A binder for this site on the four helix bundle protein from Guyparkeria sp. SB14A faces a mixed chemical problem. It must cover a helical surface where a tryptophan, leucines and alanines lie among charged side chains, burying the oily parts without stranding the charges. The effects reported here come from predicted structures, and real binding may differ.

Target sequence: MNSRNFEKVEVWERAALLSAKVNCSLRSLWDPGFRDQIARAGASMLNNIAEGLSQESLMERNRFLTIASLSCSQLQACVHRGGDLGYFEKNQVADWFAETHEIVVMLGDLSDT

Starting binder, a 91-residue minibinder: SKEKKIKKKLNKFYEEAVEELEEAVKEGDFDKILLVRKNFFEKVRKFAKKNDVSDELYIKKLEKFFKKARKKLKELQKEKDDDDKKKKKKD

Here is the predicted structure of the unmutated complex.
Amino acid sequence: MNSRNFEKVEVWERAALLSAKVNCSLRSLWDPGFRDQIARAGASMLNNIAEGLSQESLMERNRFLTIASLSCSQLQACVHRGGDLGYFEKNQVADWFAETHEIVVMLGDLSDT
Amino acid sequence: SKEKKIKKKLNKFYEEAVEELEEAVKEGDFDKILLVRKNFFEKVRKFAKKNDVSDELYIKKLEKFFKKARKKLKELQKEKDDDDKKKKKKD
Repeated sequence: MNSRNFEKVEVWERAALLSAKVNCSLRSLWDPGFRDQIARAGASMLNNIAEGLSQESLMERNRFLTIASLSCSQLQACVHRGGDLGYFEKNQVADWFAETHEIVVMLGDLSDT
Repeated sequence: SKEKKIKKKLNKFYEEAVEELEEAVKEGDFDKILLVRKNFFEKVRKFAKKNDVSDELYIKKLEKFFKKARKKLKELQKEKDDDDKKKKKKD
């Protein structure tokens, strides 16, 4: 197993755990529109990472990973907005903001040749 | 108890996923290795939602599996590297 394979496993696992943690913190939130928006961004991120990592074509891989990166950036924007709205604790917002940023960087690294 | 039954079912999901992971690593099938992780994630997510599993137990089970999966991959890769070295010595 080379280092690229470990990076592929790591990015998906980090995204999955992030999505699970965010969804848990939204469980009691009374704003269903916000809950749906952030949950959809997370699901899109996960599905597109998984699809991209299963592609043999570099072009198709990069297409899915680009969509995943955009979805992750949308999730990051939602996290920031949720912090502004008082839905999330300040330290939680900081952690999730950093994690989404790192996932975007990892996706960019996997897209490079 | 309900909590005991939930933990027992989650442990069954975990053990089955670890077994599938070990098989995929022995075969060297990276796509299957990714698929086992995805299937475990979805299975636990659906079960946790349907059975009102506490957030703590849900997240802890995911973390446990991901940590185990990484450890198992490293162990099996090391065993394959050692076996390859033995074959090269015979040649």

Every change was made in the binder, and each mutant was built on and compared with the current lead, the best design up to that point.

## Mutant 1: Asp55Phe, Glu63Asp

In binder helix 3, Asp55 touched target Cys24 and paired with Arg27, while Glu63 lay against target Leu17 and paired with Lys21. The mutant was a far poorer predicted binder, with no reliable docking. Removing one salt bridge and shortening the reach of another may have been responsible.

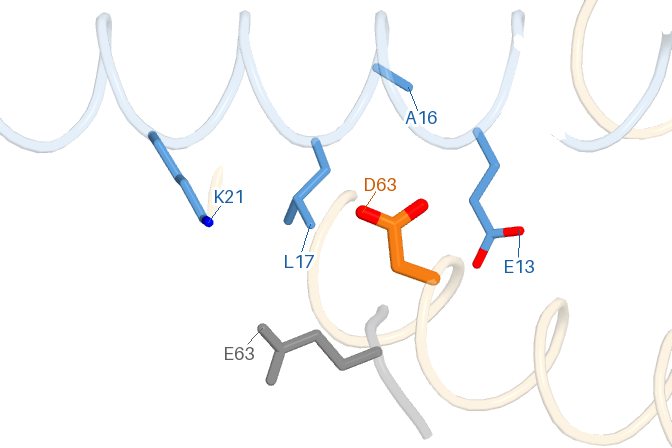
Glu63Asp near target Leu17 and Lys21, with the old side chain gray, the new one orange and target residues blue. The close-ups each come from a single predicted structure, whose polar contacts are dashed; some don't hold up in repeat predictions, and the text doesn't count them.

## Mutant 2: Phe30Tyr, Arg70Gln

Phe30, in helix 2, covered target Met1, Asn5, Lys8 and Val9. Arg70, in helix 3, formed a salt bridge with target Glu13. The calculation disfavored this pair. Tyr30 kept only Asn5, and neutral Gln70 touched Glu13 without pairing charges, so either loss could have mattered.

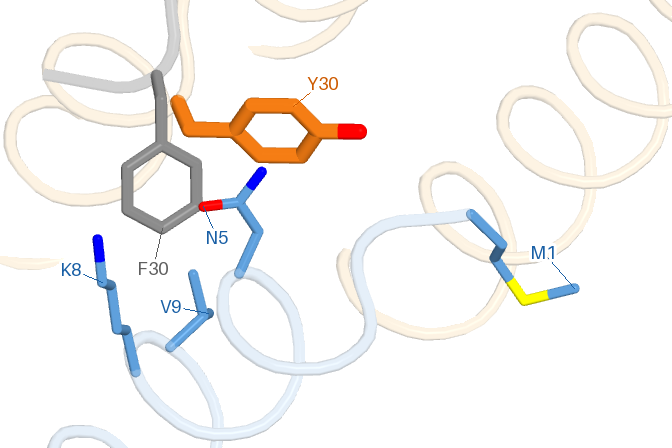
Phe30Tyr near target Met1, Asn5, Lys8 and Val9.

## Mutant 3: Phe30Ser

Serine replaced the ring that lay over target Met1, Asn5, Lys8 and Val9. This mutant was predicted to bind better and became the lead. Ser30 only grazed Asn5 and Lys8, while binder Leu34 shifted from target Val9 to Trp12. A small residue may have let helix 2 settle more comfortably.

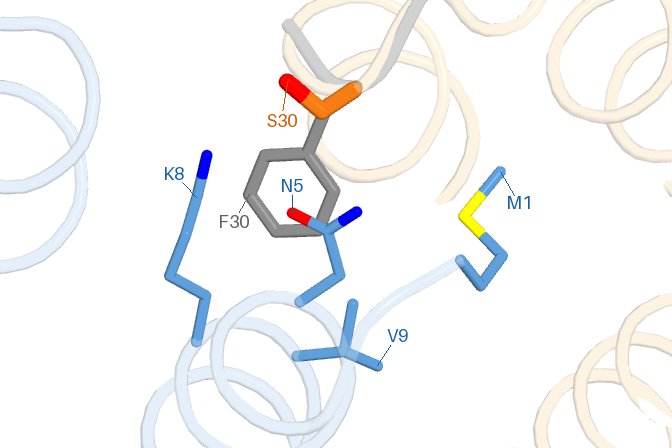
Phe30Ser beside target Met1, Asn5, Lys8 and Val9.

## Mutant 4: Phe41His, Glu63Arg, Arg70Leu

Phe41, in helix 2, rested on target Trp12, Ala16 and Leu46, while Glu63 and Arg70 paired with target Lys21 and Glu13. The changes were expected to reduce affinity greatly, and no dependable complex emerged. A polar ring on an oily patch and two broken charge pairs were all plausible causes.

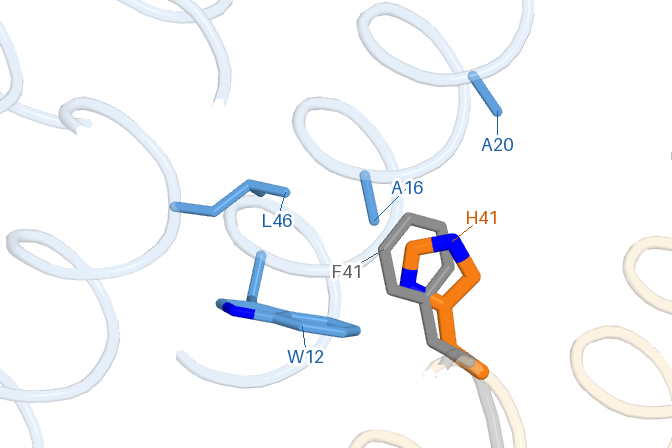
Phe41His, overlaid on the earlier design's pose, near target Trp12, Ala16 and Leu46.

## Mutant 5: Ile59Val

Ile59, in helix 3, sat against target Ala20, Lys21 and Cys24. Trimming it by one carbon was computed to be strongly unfavorable. Val59 reached only Lys21, suggesting that isoleucine's extra length filled the space over the two small residues.

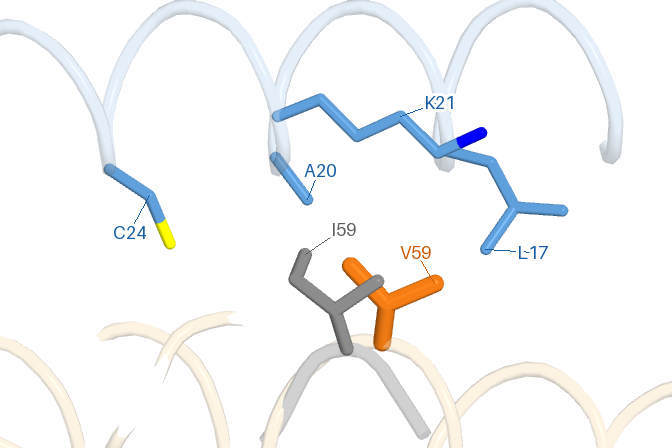
Ile59Val facing target Ala20, Lys21 and Cys24.

## Mutant 6: Leu34Ile, Lys38Leu

In helix 2, Leu34 contacted target Trp12, Ala50 and Leu53, and Lys38 lay along Trp12. Predicted binding was much worse. Leu38 still met Trp12, but Ile34 retained only Leu53. Branching nearer the backbone may have spoiled the fit at 34, though neither change was tested alone.

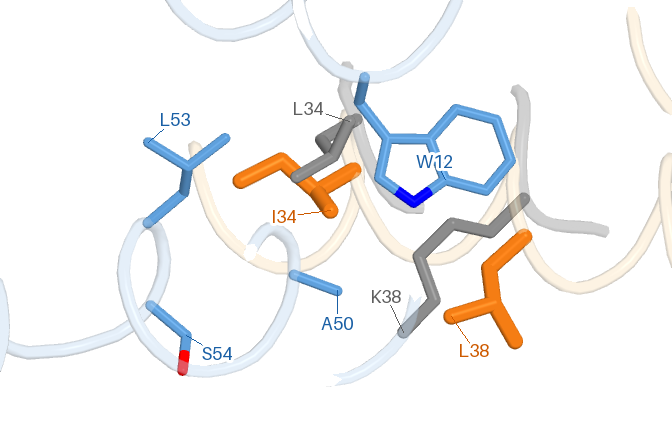
Leu34Ile and Lys38Leu near target Trp12, Ala50 and Leu53.

## Mutant 7: Phe41Tyr, Leu62Tyr

Phe41 occupied the target's Trp12, Ala16 and Leu46 patch, and Leu62, in helix 3, brushed target Leu17 and Ala20. The calculation strongly disfavored the mutant and could not place it with confidence. One or both tyrosines may have crowded the interface.

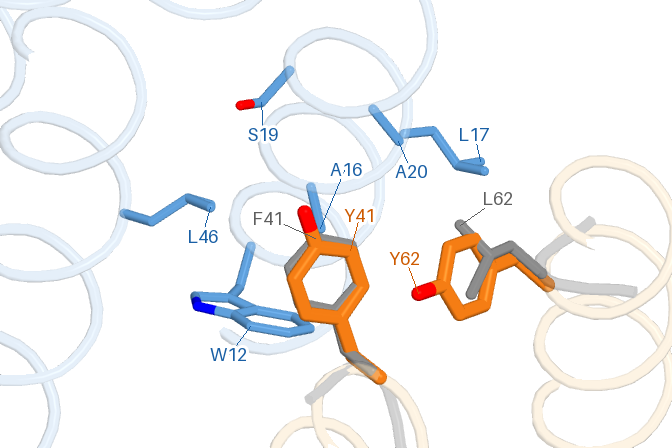
Phe41Tyr and Leu62Tyr near target Trp12, Ala16, Leu17 and Ala20.

## Mutant 8: Leu34Lys, Lys38Gly, Asp55Gly

Leu34 and Lys38 flanked target Trp12, with Leu34 also reaching Ala50 and Leu53. Asp55 met target Cys24 and Arg27. The result was a poorer predicted binder. Lys34 made no lasting contact, the glycines hardly reached the target, and the Arg27 salt bridge disappeared, probably weakening the hold at both places.

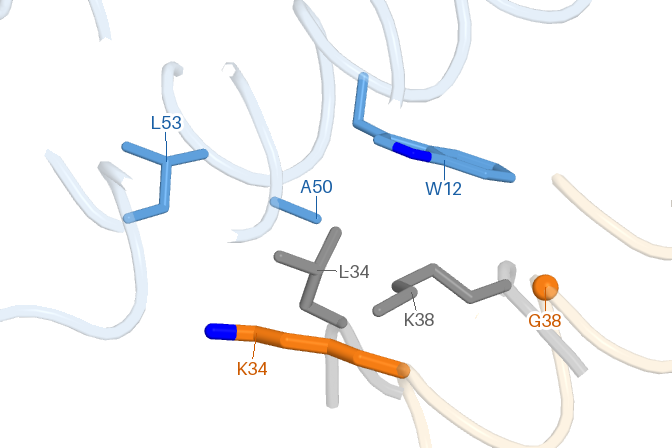
Leu34Lys and Lys38Gly near target Trp12, Ala50 and Leu53.

## Mutant 9: Val25Leu, Gly28Asp, Lys38Met

Val25, in helix 1, touched target Met1, loop residue Gly28 had no regular partner, and Lys38 leaned on target Trp12. Together the changes were expected to enhance affinity, and all were carried forward. Leu25 left Met1, Asp28 grazed it, and Met38 reached target Ala50 as well as Trp12. A flexible, uncharged chain plausibly suited that oily surface, but its share of the gain was not isolated.

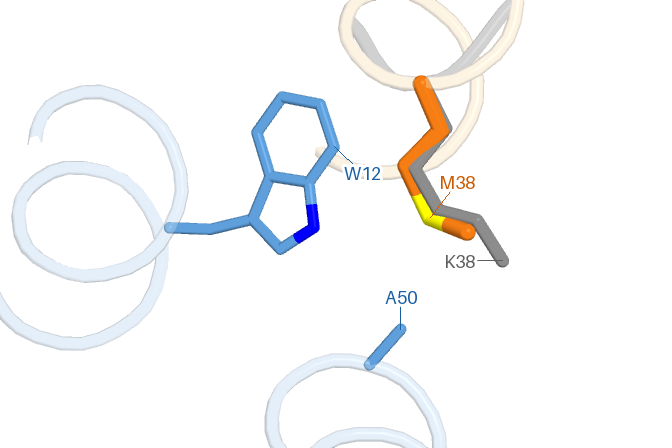
Lys38Met beside target Trp12 and Ala50.

## Mutant 10: Arg37Ala, Asp55Pro

Arg37, in helix 2, lay across target Val9 and Trp12 and paired with Glu13. Asp55 touched target Cys24 and paired with Arg27. Predicted binding was essentially unchanged, so the lead stayed. Both salt bridges vanished, but Ala37 kept Trp12 and Pro55 nestled against Cys24 and Arg27. New packing, including binder Ile33 on target Val9, may have compensated.

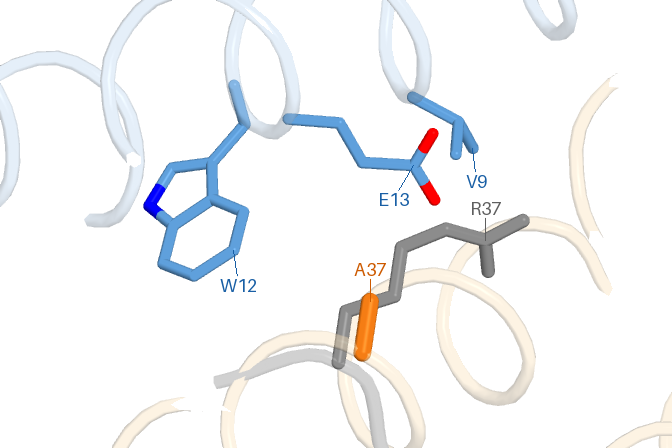
Arg37Ala near target Val9, Trp12 and Glu13.

## Mutant 11: Phe41Tyr

This time only the ring on target Trp12, Ala16 and Leu46 was changed. The calculation was indifferent, and the lead kept Phe41. Tyr41 preserved that packing and added a hydrogen bond to the Ala16 backbone, perhaps just repaying the cost of burying a hydroxyl. This pointed to Leu62Tyr as the likelier problem in mutant 7.

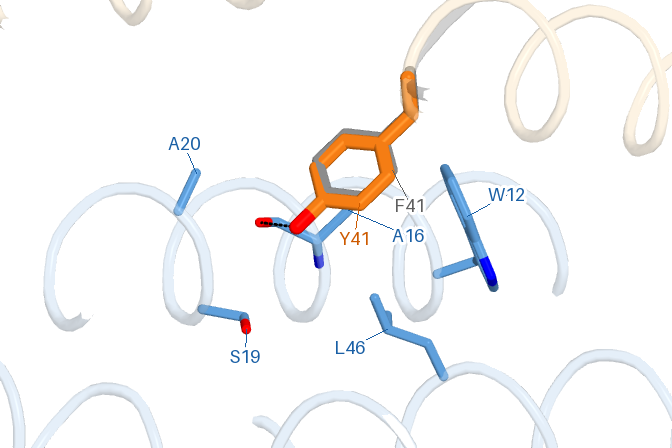
Phe41Tyr against target Trp12, Ala16 and Leu46.

## Mutant 12: Val53Ala, Asp55Pro, Lys80Gln

Loop residue Val53 made a backbone hydrogen bond to target Arg27, Asp55 paired with the same arginine, and Lys80, in helix 3, skimmed target Met1. The combination was computed to be highly unfavorable. Gln80 gained a hydrogen bond to the Met1 backbone and Pro55 packed as in mutant 10, but Ala53 scarcely met Arg27 and binder Tyr58 lost target Ala20. Since proline had been tolerated before, a disturbed loop at 53 was a reasonable suspect.

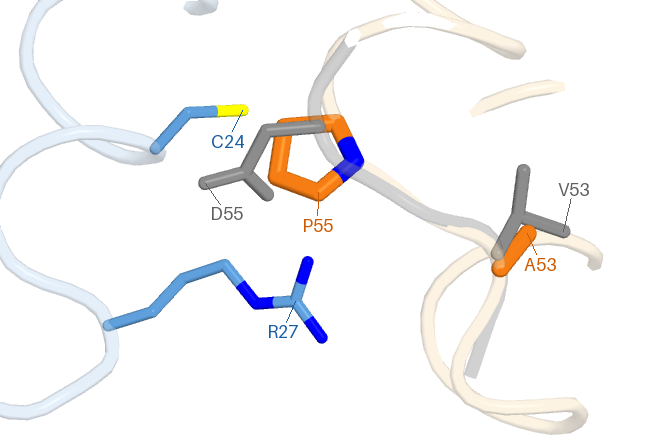
Asp55Pro and Val53Ala near target Cys24 and Arg27.

## Mutant 13: Leu62Phe

In the current lead, Leu62 rested on target Leu17. With phenylalanine there, the design was predicted to bind far worse and had no trustworthy pose. Taken with mutant 7, this suggested too little room for an aromatic ring.

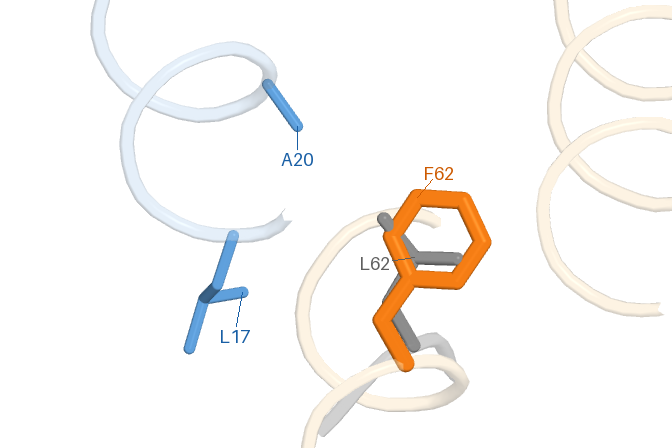
Leu62Phe near target Leu17 and Ala20.

## Mutant 14: Glu63Lys, Phe66Tyr

Glu63 touched target Leu17 and paired with Lys21, while Phe66, also in helix 3, covered target Trp12, Glu13 and Ala16. Expected affinity fell sharply, and the docking became uncertain. Lys63 could have repelled Lys21, or the Tyr66 hydroxyl could have been awkward to bury.

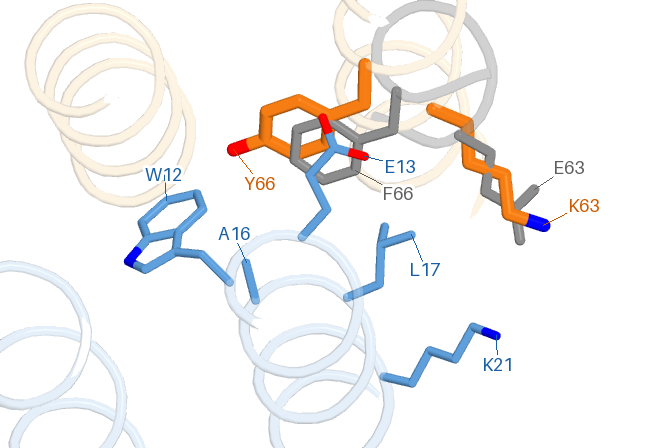
Phe66Tyr and Glu63Lys near target Trp12, Glu13, Ala16 and Lys21.

## Mutant 15: Val53Lys

Val53 contacted target Arg27 through a backbone hydrogen bond. The lysine version was a much poorer predicted binder. Lys53 found no steady partner, binder Tyr58 lost target Ala20 and Cys24, and Leu62 lost target Leu17. As alanine here had also accompanied a large drop, valine may have helped position the start of helix 3.

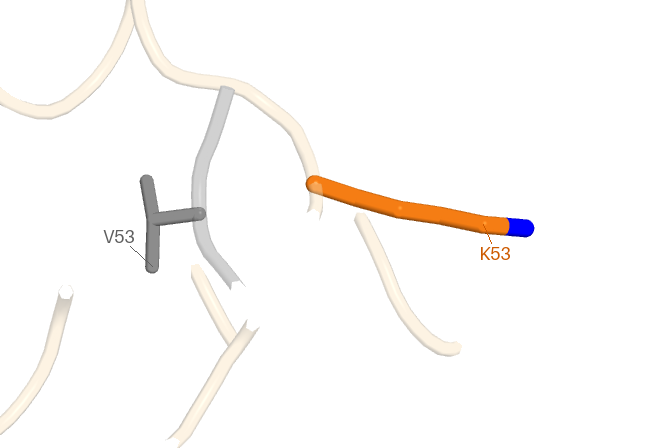
Val53Lys, with the old binder overlaid on the new pose and no target residue close enough to draw.

## Mutant 16: Gln77Met

Gln77, late in helix 3, lay against target Phe6. The change was computed to be roughly neutral and was not kept. Met77 held Phe6 and added target Asn2, a contact perhaps too peripheral to matter.

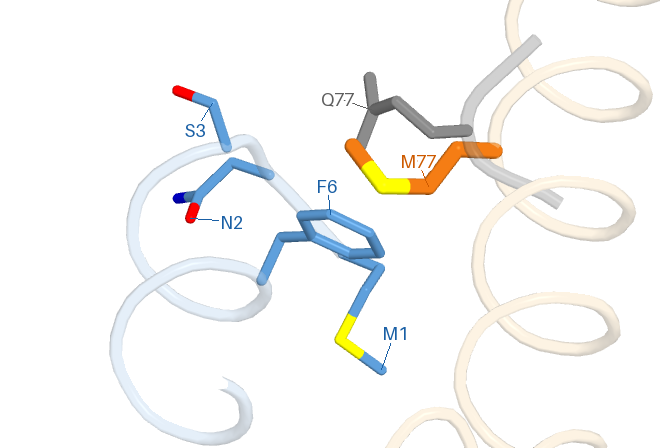
Gln77Met near target Asn2 and Phe6.

## Mutant 17: Arg37Leu, Leu73Met

Arg37 spanned target Val9, Trp12 and Glu13, forming a salt bridge with the last. Leu73, in helix 3, touched target Met1 and Phe6. The calculation favored this mutant, which became the lead. Leu37 lay on Trp12 and Glu13, Met73 extended to Val9, and binder Asp31 gained a salt bridge with target Lys8. Better nonpolar coverage may have outweighed the loss of Arg37's charge pair and Val53's hydrogen bond, though neither change could be credited alone.

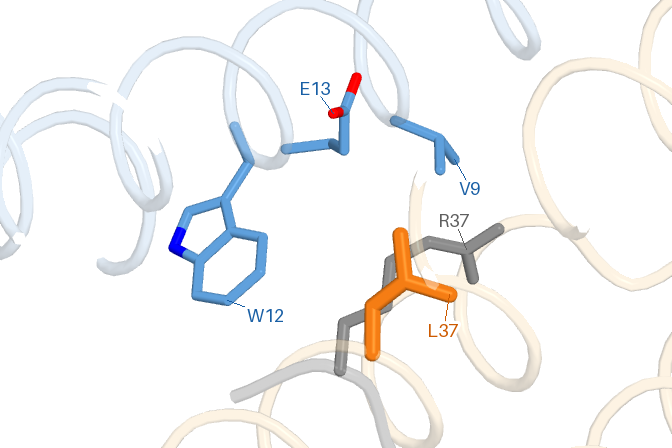
Arg37Leu near target Val9, Trp12 and Glu13.

## Mutant 18: Ser30Ala

Ser30 now rested on target Asn5. Alanine left predicted binding about the same, and serine stayed. Ala30 made the same contact, suggesting that small size mattered more than the hydroxyl.

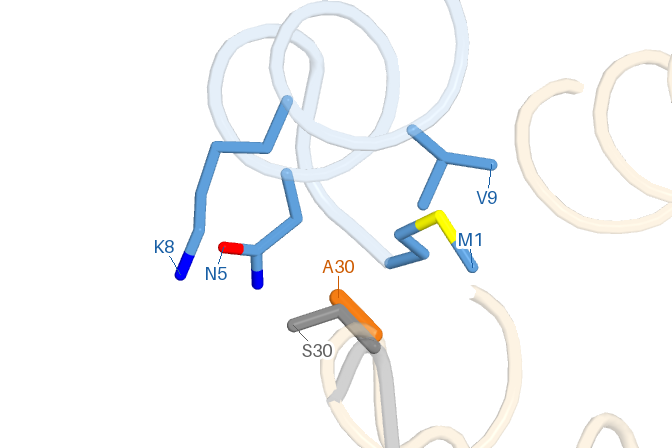
Ser30Ala near target Asn5 and Lys8.

## What the target wants

Mutant 17 was the best design overall, with a confidently modelled interface and far better predicted binding than the start. It carried Val25Leu, Gly28Asp, Phe30Ser, Arg37Leu, Lys38Met and Leu73Met.

Final binder: SKEKKIKKKLNKFYEEAVEELEEALKEDDSDKILLVLMNFFEKVRKFAKKNDVSDELYIKKLEKFFKKARKKMKELQKEKDDDDKKKKKKD

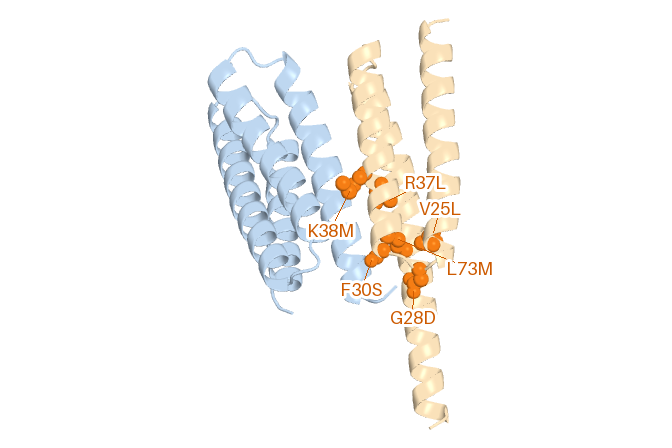
The final complex, with the target pale blue, the binder pale orange and side chains that differ from the start as orange spheres.

The predictions favored nonpolar packing from binder helices 2 and 3. Leu34, Leu37, Met38, Phe41 and Phe66 surrounded target Trp12, with tyrosine also acceptable at 41. Tyr58 and Ile59 covered target Ala20 and Cys24, and Met73 reached target Met1, Phe6 and Val9. Position 30 did best with a small residue.

Around this core, the favored design paired binder Asp31, Asp55, Glu63 and Arg70 with target Lys8, Arg27, Lys21 and Glu13, respectively. The salt bridges from 37 and 55 appeared replaceable, whereas every mutant that altered 63 or 70 fared worse, always alongside other changes.

The calculations argued most directly against shortening Ile59, placing an aromatic ring at 62 and putting lysine at 53. Less certainly, they favored keeping leucine at 34 and avoiding a positive charge opposite target Lys21.